The target was the bacterial addiction module toxin RelE.

Target sequence: MDVVLSKNATKQFNRLPKTEQSKIRKKLIILKEDPYSGKQLSGNLNGLFSFKTWPFRIIYEINKKKKRVEVSKIAHRQGAYRN

Starting nanobody, the first parent sequence, with residues numbered sequentially along the chain: QVQLVESGGGLVQAGGSLRLSCAVSGRISSTYAAGWFRQAPGKEREFVATITGSGSDTLYADSVKGRFTISRDTAKNMVFLQMNSLKIEDTALYYCAVDDRDPGDFYYVWFAFEYWGQGTQVTVSS

Here is the predicted structure of the unmutated complex.
Amino acid sequence: MDVVLSKNATKQFNRLPKTEQSKIRKKLIILKEDPYSGKQLSGNLNGLFSFKTWPFRIIYEINKKKKRVEVSKIAHRQGAYRN
Amino acid sequence: QVQLVESGGGLVQAGGSLRLSCAVSGRISSTYAAGWFRQAPGKEREFVATITGSGSDTLYADSVKGRFTISRDTAKNMVFLQMNSLKIEDTALYYCAVDDRDPGDFYYVWFAFEYWGQGTQVTVSS
Repeated sequence: MDVVLSKNATKQFNRLPKTEQSKIRKKLIILKEDPYSGKQLSGNLNGLFSFKTWPFRIIYEINKKKKRVEVSKIAHRQGAYRN
Repeated sequence: QVQLVESGGGLVQAGGSLRLSCAVSGRISSTYAAGWFRQAPGKEREFVATITGSGSDTLYADSVKGRFTISRDTAKNMVFLQMNSLKIEDTALYYCAVDDRDPGDFYYVWFAFEYWGQGTQVTVSS
């Protein structure tokens, strides 16, 4: 399944130090192979998933129609669930 | 099935300009996403600029904002990178990449692009 990033998530990724980018890259490759590897969120975050890579979280959804993972945030765990 | 050929690289003095071209050939949709990436010796490949498949939106690395402009000519299947105010730290092998899976308003990171060119060397001297 393809993995694509929102504009915001792309900015967040590109601003990370290279060592953190490498860690996030490995997690995004896992999501390409198994989109359901993350924790499914609930409540007002229903339909979203969170994939941990300390100290960051990858927030994404699965678009079944387009057969892709759509990453909306790559953010520090304290801010990952805020708008 | 898709081939990319970069050109326009070379040696330029700091403060100068170059325009990189990427000729896209083969069986590809008219709405492919495109990007430019670069790799300096001993460093990992890094993001420079991307343009969405629709051509409506662009994104730049902070280090090149205001100096570099990505564009494309869909009728000629060409992708361009206009590089102005070049700095010594812009020295790298520059790659173009495309992806014809319609991403809409989303972006691919460099390792997710399906098709890559072989790169064109840009060397900025003092």

The complexes of target and binder were modeled by computer, and every binding outcome below is a prediction read from those models, not a measurement.

### Round 1: T58D and V109L

Two swaps went in together: T58D in the second binding loop, CDR2, and V109L in the third, CDR3. The model had not settled on a way of docking the parent sequence, so nothing reliable could be said about what T58 or V109 touched.

Now, when it comes to T58D with V109L, predicted binding to the target got much better, and both swaps were carried forward. A trustworthy pose appeared, with the binder's L109 against the target's L5 and F13, and D58 only grazing K7. Leucine's slightly larger greasy side chain probably suited L5 and F13, though the round did not separate the two swaps.

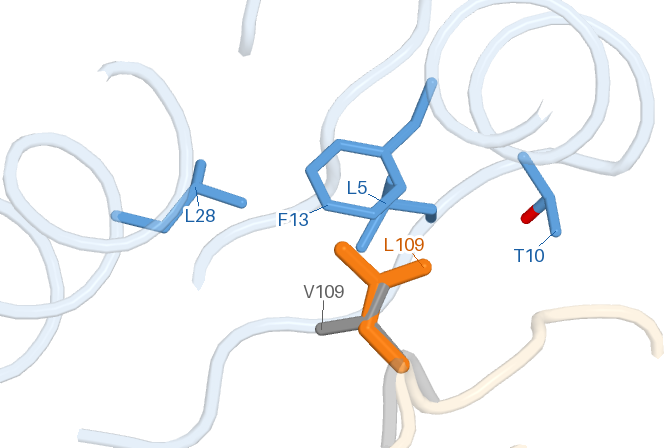
V109L in close-up, with the old side chain gray, the new one orange and the target's L5, T10, F13 and L28 blue. Only one of the repeated predictions is pictured each time, with dashes for its possible hydrogen bonds; the text goes by what most predictions agree on, which may be fewer bonds.

### Round 2: F106W and F111D

Both swaps fell in CDR3. In the parent sequence, F106 lay against the target's V4, L5, S6 and E70, while F111 rested on R25.

When introduced into this binder, F106W and F111D together were predicted to impair binding to the target, by a plain but not drastic margin. The parent sequence stayed as it was. W106 kept all four of its predecessor's neighbors, D111 formed a salt bridge with R25, and L109 gained contact with R25 as well. These contacts do not explain the loss: on paper, little was given up.

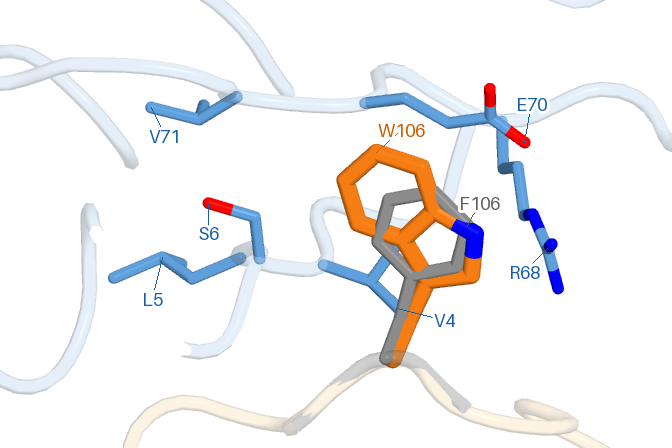
F106W in close-up, with the target's V4, L5, S6, R68, E70 and V71.

### Round 3: D102F and F106E

D102, in CDR3, made only slight contact with the target's R68. F106 still covered V4, L5, S6 and E70. One swap replaced an acid with an aromatic ring, and the other did the reverse.

Note on D102F plus F106E: predicted binding went down, and steeply. The parent sequence was kept. The model no longer gave a dependable pose, so there were no new contacts to read. A likely reason is that F106E put a negative charge where a greasy ring had been, close to the target's own acid, E70.

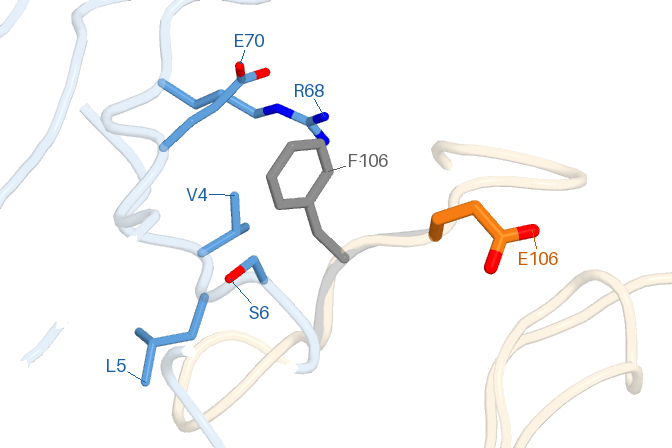
F106E in close-up, with the target's V4, L5, S6, R68 and E70.

### Round 4: D57S and L59G

These swaps were neighbors in CDR2. D57 held a salt bridge with the target's K7 and also lay against it. L59 covered K7, T10 and K11.

D57S and L59G together rendered the binder far less potent at binding the target, by prediction, and neither was kept. The docking became too uncertain to interpret. Glycine has no side chain, so L59G probably left K7, T10 and K11 uncovered, but the round could not say how much each swap contributed.

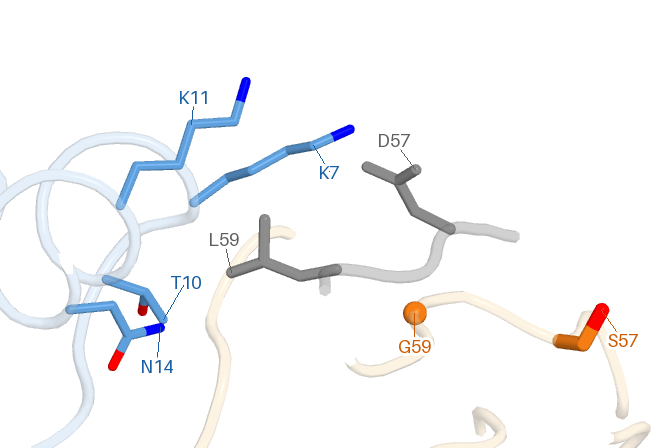
L59G and D57S in close-up, with the target's K7, T10, K11 and N14.

### Round 5: F106L and F111L

Here both phenylalanines became leucine, which is still greasy but smaller and not aromatic. F106 sat over V4, L5, S6 and E70, and F111 over R25.

The F106L and F111L variant showed much poorer predicted binding, and the parent sequence stood. No reliable arrangement of the two chains came out of the model. The inference is that greasiness alone was not enough, and that the size or flatness of at least one ring mattered.

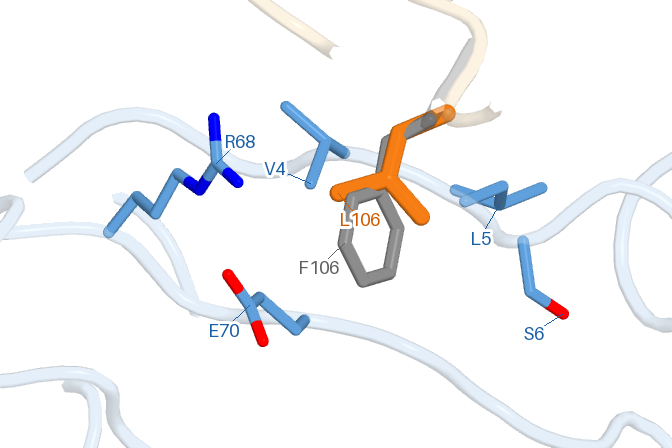
F106L in close-up, with the target's V4, L5, S6, R68 and E70.

### Round 6: P103E and L109M

P103, in CDR3, made light contact with the target's V4 and R68. L109 was pressed against L5 and F13. The first swap brought in a negative charge; the second kept a greasy side chain but made it longer and more flexible.

Our model estimated that P103E and L109M together diminished binding severely, so both were dropped. Confidence in the pose was lost too. A charged glutamate is a poor companion for V4, which may have contributed, although R68 nearby could have welcomed it.

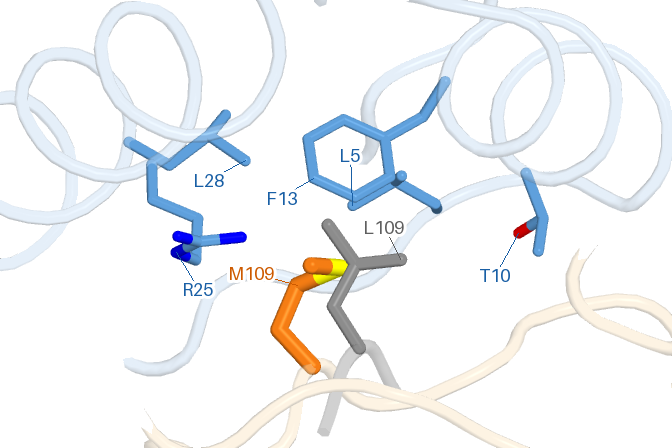
L109M in close-up, with the target's L5, T10, F13, R25 and L28.

### Round 7: F106K and Y108S

F106 covered V4, L5, S6 and E70, and Y108, also in CDR3, lay against V4. Lysine brought a positive charge, and serine a small polar group.

Now, when it comes to F106K with Y108S, predicted binding to the target got far worse, and the parent sequence was retained. The interface could no longer be placed with any assurance. Two aromatic rings had gone from around V4, which is the probable cause; lysine's charge might have suited E70, but that did not rescue the design.

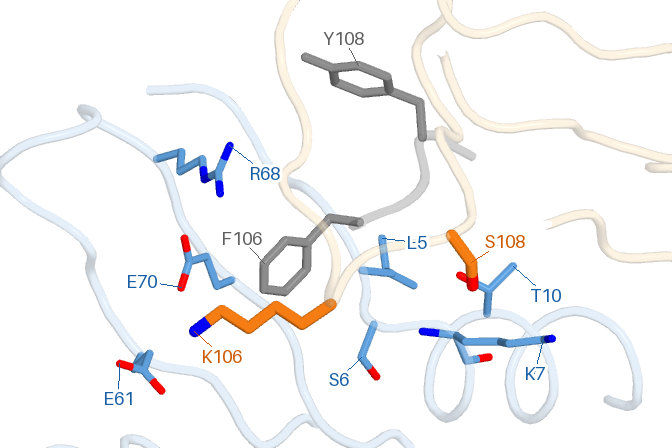
F106K and Y108S laid onto the earlier design's pose, with the target's L5, S6, K7, T10, E61, R68 and E70.

### Round 8: P103S, F106G and Y108W

All three positions in this round met the target's V4: P103 lightly, along with R68; F106 together with L5, S6 and E70; and Y108 on its own.

When introduced into this binder, P103S, F106G and Y108W were together predicted to impair binding to the target heavily. None was kept, and no believable pose remained. Stripping the side chain from position 106 probably hurt, and the larger ring at 108 did not make up for it.

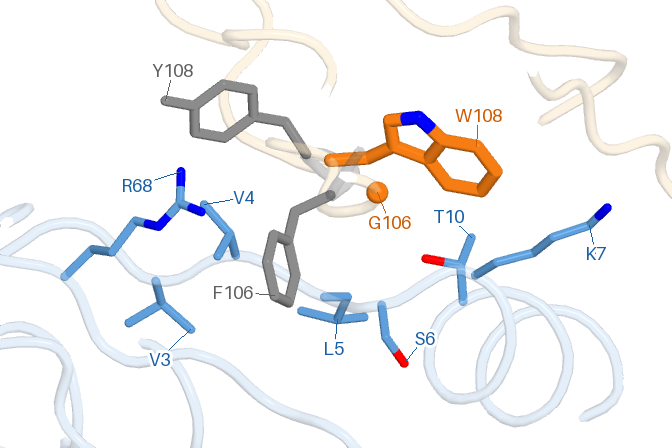
F106G and Y108W in close-up, with the target's V3, V4, L5, S6, K7, T10 and R68.

### Round 9: F106G, L109Q and F113Y

F106 covered V4, L5, S6 and E70, and L109 covered L5 and F13. F113, further along CDR3, had no lasting contact with the target.

Note on F106G, L109Q and F113Y: predicted binding went down by a wide margin, and the parent sequence stayed in place. The modeled docking fell apart. The likely reason is the loss of greasy surface over L5, which both F106 and L109 had touched.

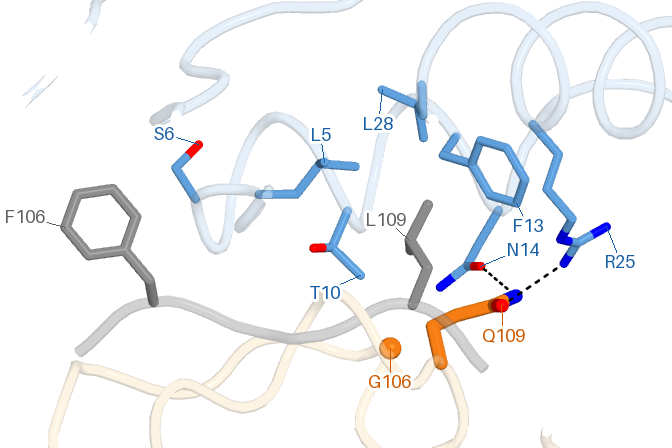
L109Q and F106G in close-up, with the target's L5, S6, T10, F13, N14, R25 and L28.

### Round 10: D58Y and L59E

In CDR2, D58 only brushed the target's K7, while L59 lay across K7, T10 and K11. The swaps removed a negative charge at 58 and added one at 59.

D58Y and L59E together rendered the binder far less potent at binding the target, by prediction, and were set aside. The model offered no pose to trust. An acid near two lysines sounds sensible, so charge does not explain the result; losing leucine's greasy contact may.

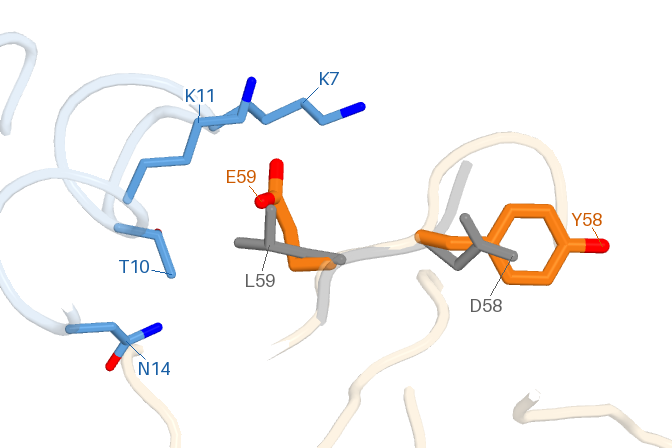
L59E and D58Y laid onto the earlier design's pose, with the target's K7, T10, K11 and N14.

### Round 11: A33Q and L109A

A33, in the first binding loop, CDR1, had no steady contact with the target. L109 still sat against L5 and F13.

The A33Q and L109A variant showed much poorer predicted binding, and the parent sequence was unchanged. This time the pose could be read. Q33 also touched nothing steadily, and A109 kept only a faint contact with L5. Y107 let go of T10, while Y108 picked up D2 and W110 picked up F13. Alanine was probably too small to fill leucine's place.

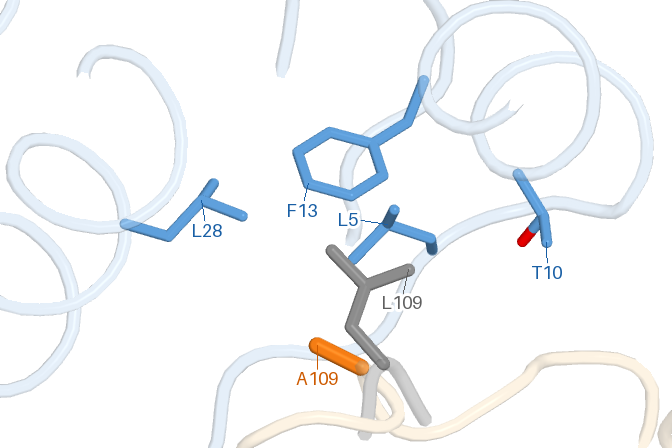
L109A in close-up, with the target's L5, T10, F13 and L28.

### Round 12: L109W and F111T

L109 covered L5 and F13, and F111 covered R25. One swap put a bulky ring in place of leucine, and the other traded a ring for a small polar side chain.

Our model estimated that L109W and F111T together diminished binding severely, and neither went forward. The chains had no settled arrangement. Tryptophan may simply have been too big for the space leucine filled, though F111T could equally have been to blame.

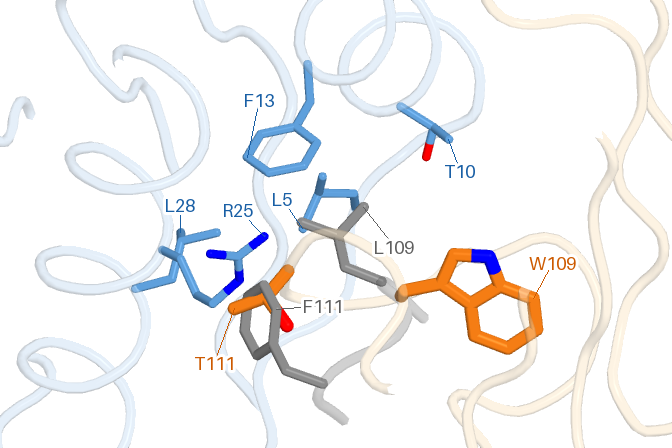
L109W and F111T in close-up, with the target's L5, T10, F13, R25 and L28.

### Round 13: A33Q, D57S and P103I

A33 had no steady contact. D57 held its salt bridge with K7, and P103 lightly met V4 and R68.

Now, when it comes to A33Q, D57S and P103I, predicted binding to the target got much better, and all three joined the parent sequence. S57 kept only a slight touch on K7, so the salt bridge was gone. I103 now lay firmly against V4, Y107 reached S6, and Y108 gained a hydrogen bond to D2 as well as contact with it; R101 no longer lay against D2. Isoleucine's greasy fit with V4 is the likeliest help, but the swaps were not tested apart.

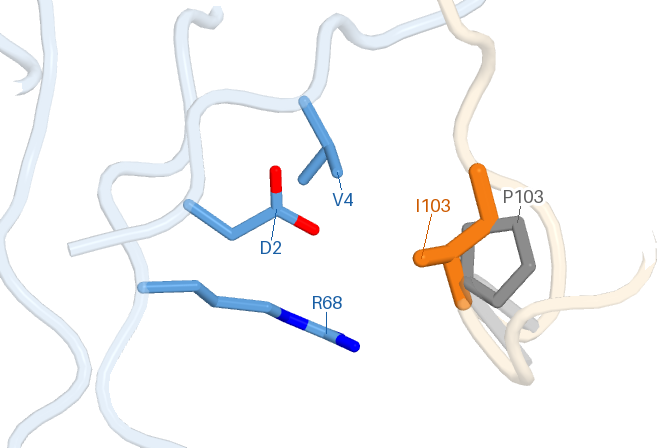
P103I in close-up, with the target's D2, V4 and R68.

### Round 14: R101H and Y107L

R101, in CDR3, formed a salt bridge with the target's D2. Y107 shared a backbone-to-backbone hydrogen bond with L5, and its side chain lay against S6, K7 and T10.

When introduced into this binder, R101H and Y107L were together predicted to impair binding to the target heavily, and the parent sequence was kept. The pose became unreliable. Leucine lacks tyrosine's ring and hydroxyl, which may have weakened the hold on S6, K7 and T10.

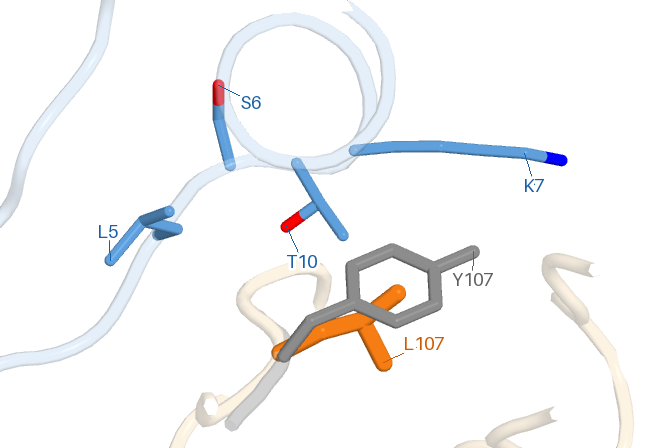
Y107L in close-up, with the target's L5, S6, K7 and T10.

### Round 15: D58E, L59I and R101Y

D58 just reached K7, L59 covered K7, T10 and K11, and R101 held its salt bridge with D2. The first two swaps were conservative; the third removed a positive charge.

Note on D58E, L59I and R101Y: predicted binding went down sharply, and none was adopted. No dependable contacts could be read. Losing the charge that paired with D2 is a plausible cause, but not a proven one.

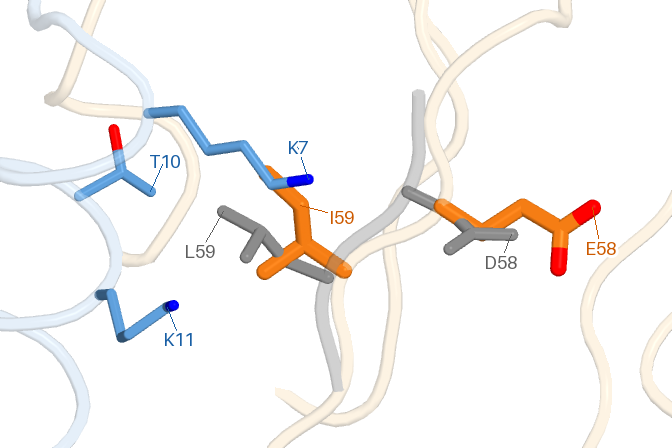
L59I and D58E laid onto the earlier design's pose, with the target's K7, T10 and K11.

### Round 16: T52N and D58E

T52, in CDR2, had no steady contact with the target, and D58 made only its light one with K7.

T52N and D58E together rendered the binder more potent at binding the target, by prediction, a plain gain, and both were carried forward. N52 still touched nothing steadily, and E58 met K7 as lightly as D58 had. S57 settled more firmly against K7, while Y107 lost S6. Changes this small do not really account for the gain.

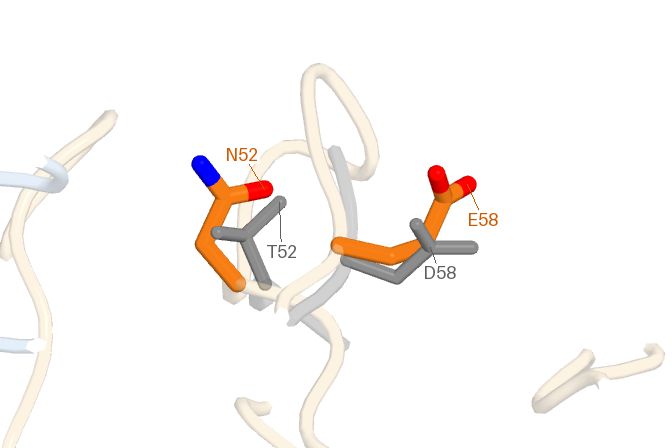
D58E and T52N in close-up, with no target residue near enough to be drawn.

### Round 17: S57G and L109R

S57 now lay against K7, and L109 against L5, T10 and F13. Glycine removed one side chain, and arginine gave the other a positive charge.

The S57G and L109R variant showed much poorer predicted binding, and the parent sequence remained. The docking was lost. A charged arginine was probably a bad match for the greasy L5 and F13.

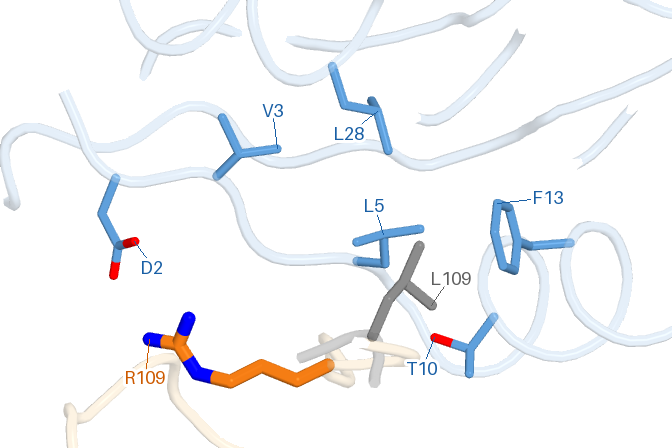
L109R laid onto the earlier design's pose, with the target's D2, V3, L5, T10, F13 and L28.

### Round 18: Y107I and L109V

Y107 kept its backbone-to-backbone hydrogen bond with L5 and lay against K7 and T10. L109 covered L5, T10 and F13. Both replacements were greasy, and both were smaller.

Our model estimated that Y107I and L109V together diminished binding severely, and neither was kept. Again, no firm pose emerged. The lost ring at 107 and the shorter side chain at 109 are both reasonable suspects.

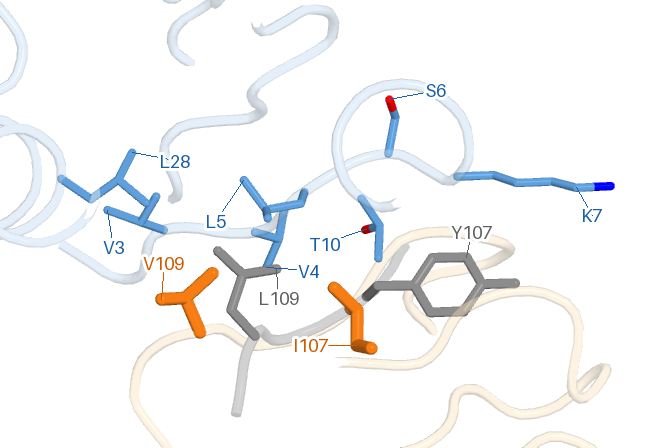
Y107I and L109V in close-up, with the target's V3, V4, L5, S6, K7, T10 and L28.

### The final design

The best prediction belonged to the parent sequence left by round 16, which ranked far above the starting nanobody. It carried A33Q, T52N, D57S, T58E, P103I and V109L.

Final sequence: QVQLVESGGGLVQAGGSLRLSCAVSGRISSTYQAGWFRQAPGKEREFVATINGSGSSELYADSVKGRFTISRDTAKNMVFLQMNSLKIEDTALYYCAVDDRDIGDFYYLWFAFEYWGQGTQVTVSS

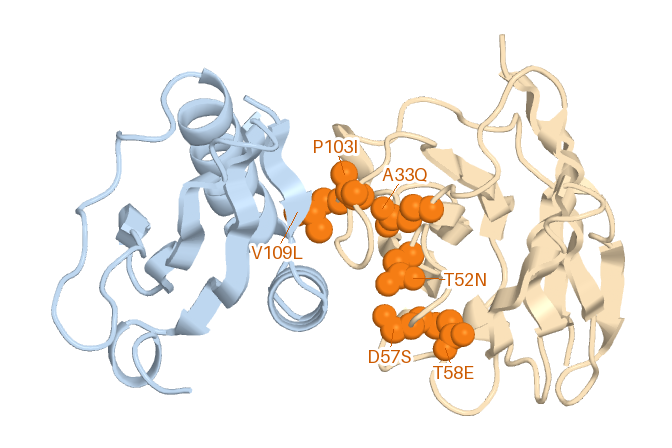
The whole final complex, with the target pale blue, the binder pale orange and the side chains that differ from the start shown as orange spheres.

### What this target wants from a binder

The predictions favored a CDR3 that laid greasy and aromatic side chains along the target's V4, L5 and F13. Position 109 gave the most consistent lesson: leucine was favored, and every round that replaced it, whether with something smaller, larger, polar or charged, fell far behind. The clearest case was alanine, since its only partner, A33Q, touched nothing and later sat in an improved design.

Position 106 wanted an aromatic ring. Tryptophan kept the contacts in a round that lost less, while leucine, glycine, lysine and glutamate all came in rounds that lost heavily. Tyrosine was favored at 107 and 108, and phenylalanine at 111 beside R25, though these were never tested alone. Isoleucine at 103 looked well suited to V4. Arginine at 101, paired with D2, also seemed worth keeping.

In CDR2, leucine at 59 was favored over K7, T10 and K11; glycine, glutamate and isoleucine all appeared in failing rounds. An acid at 58 was compatible with both gains there, but a salt bridge from 57 to K7 proved dispensable in the models.

The things to avoid, on these predictions, are charge or missing bulk at 106 and 109, and trading the CDR3 rings for small side chains. Most swaps were tested in company, so the blame within any one round remains uncertain.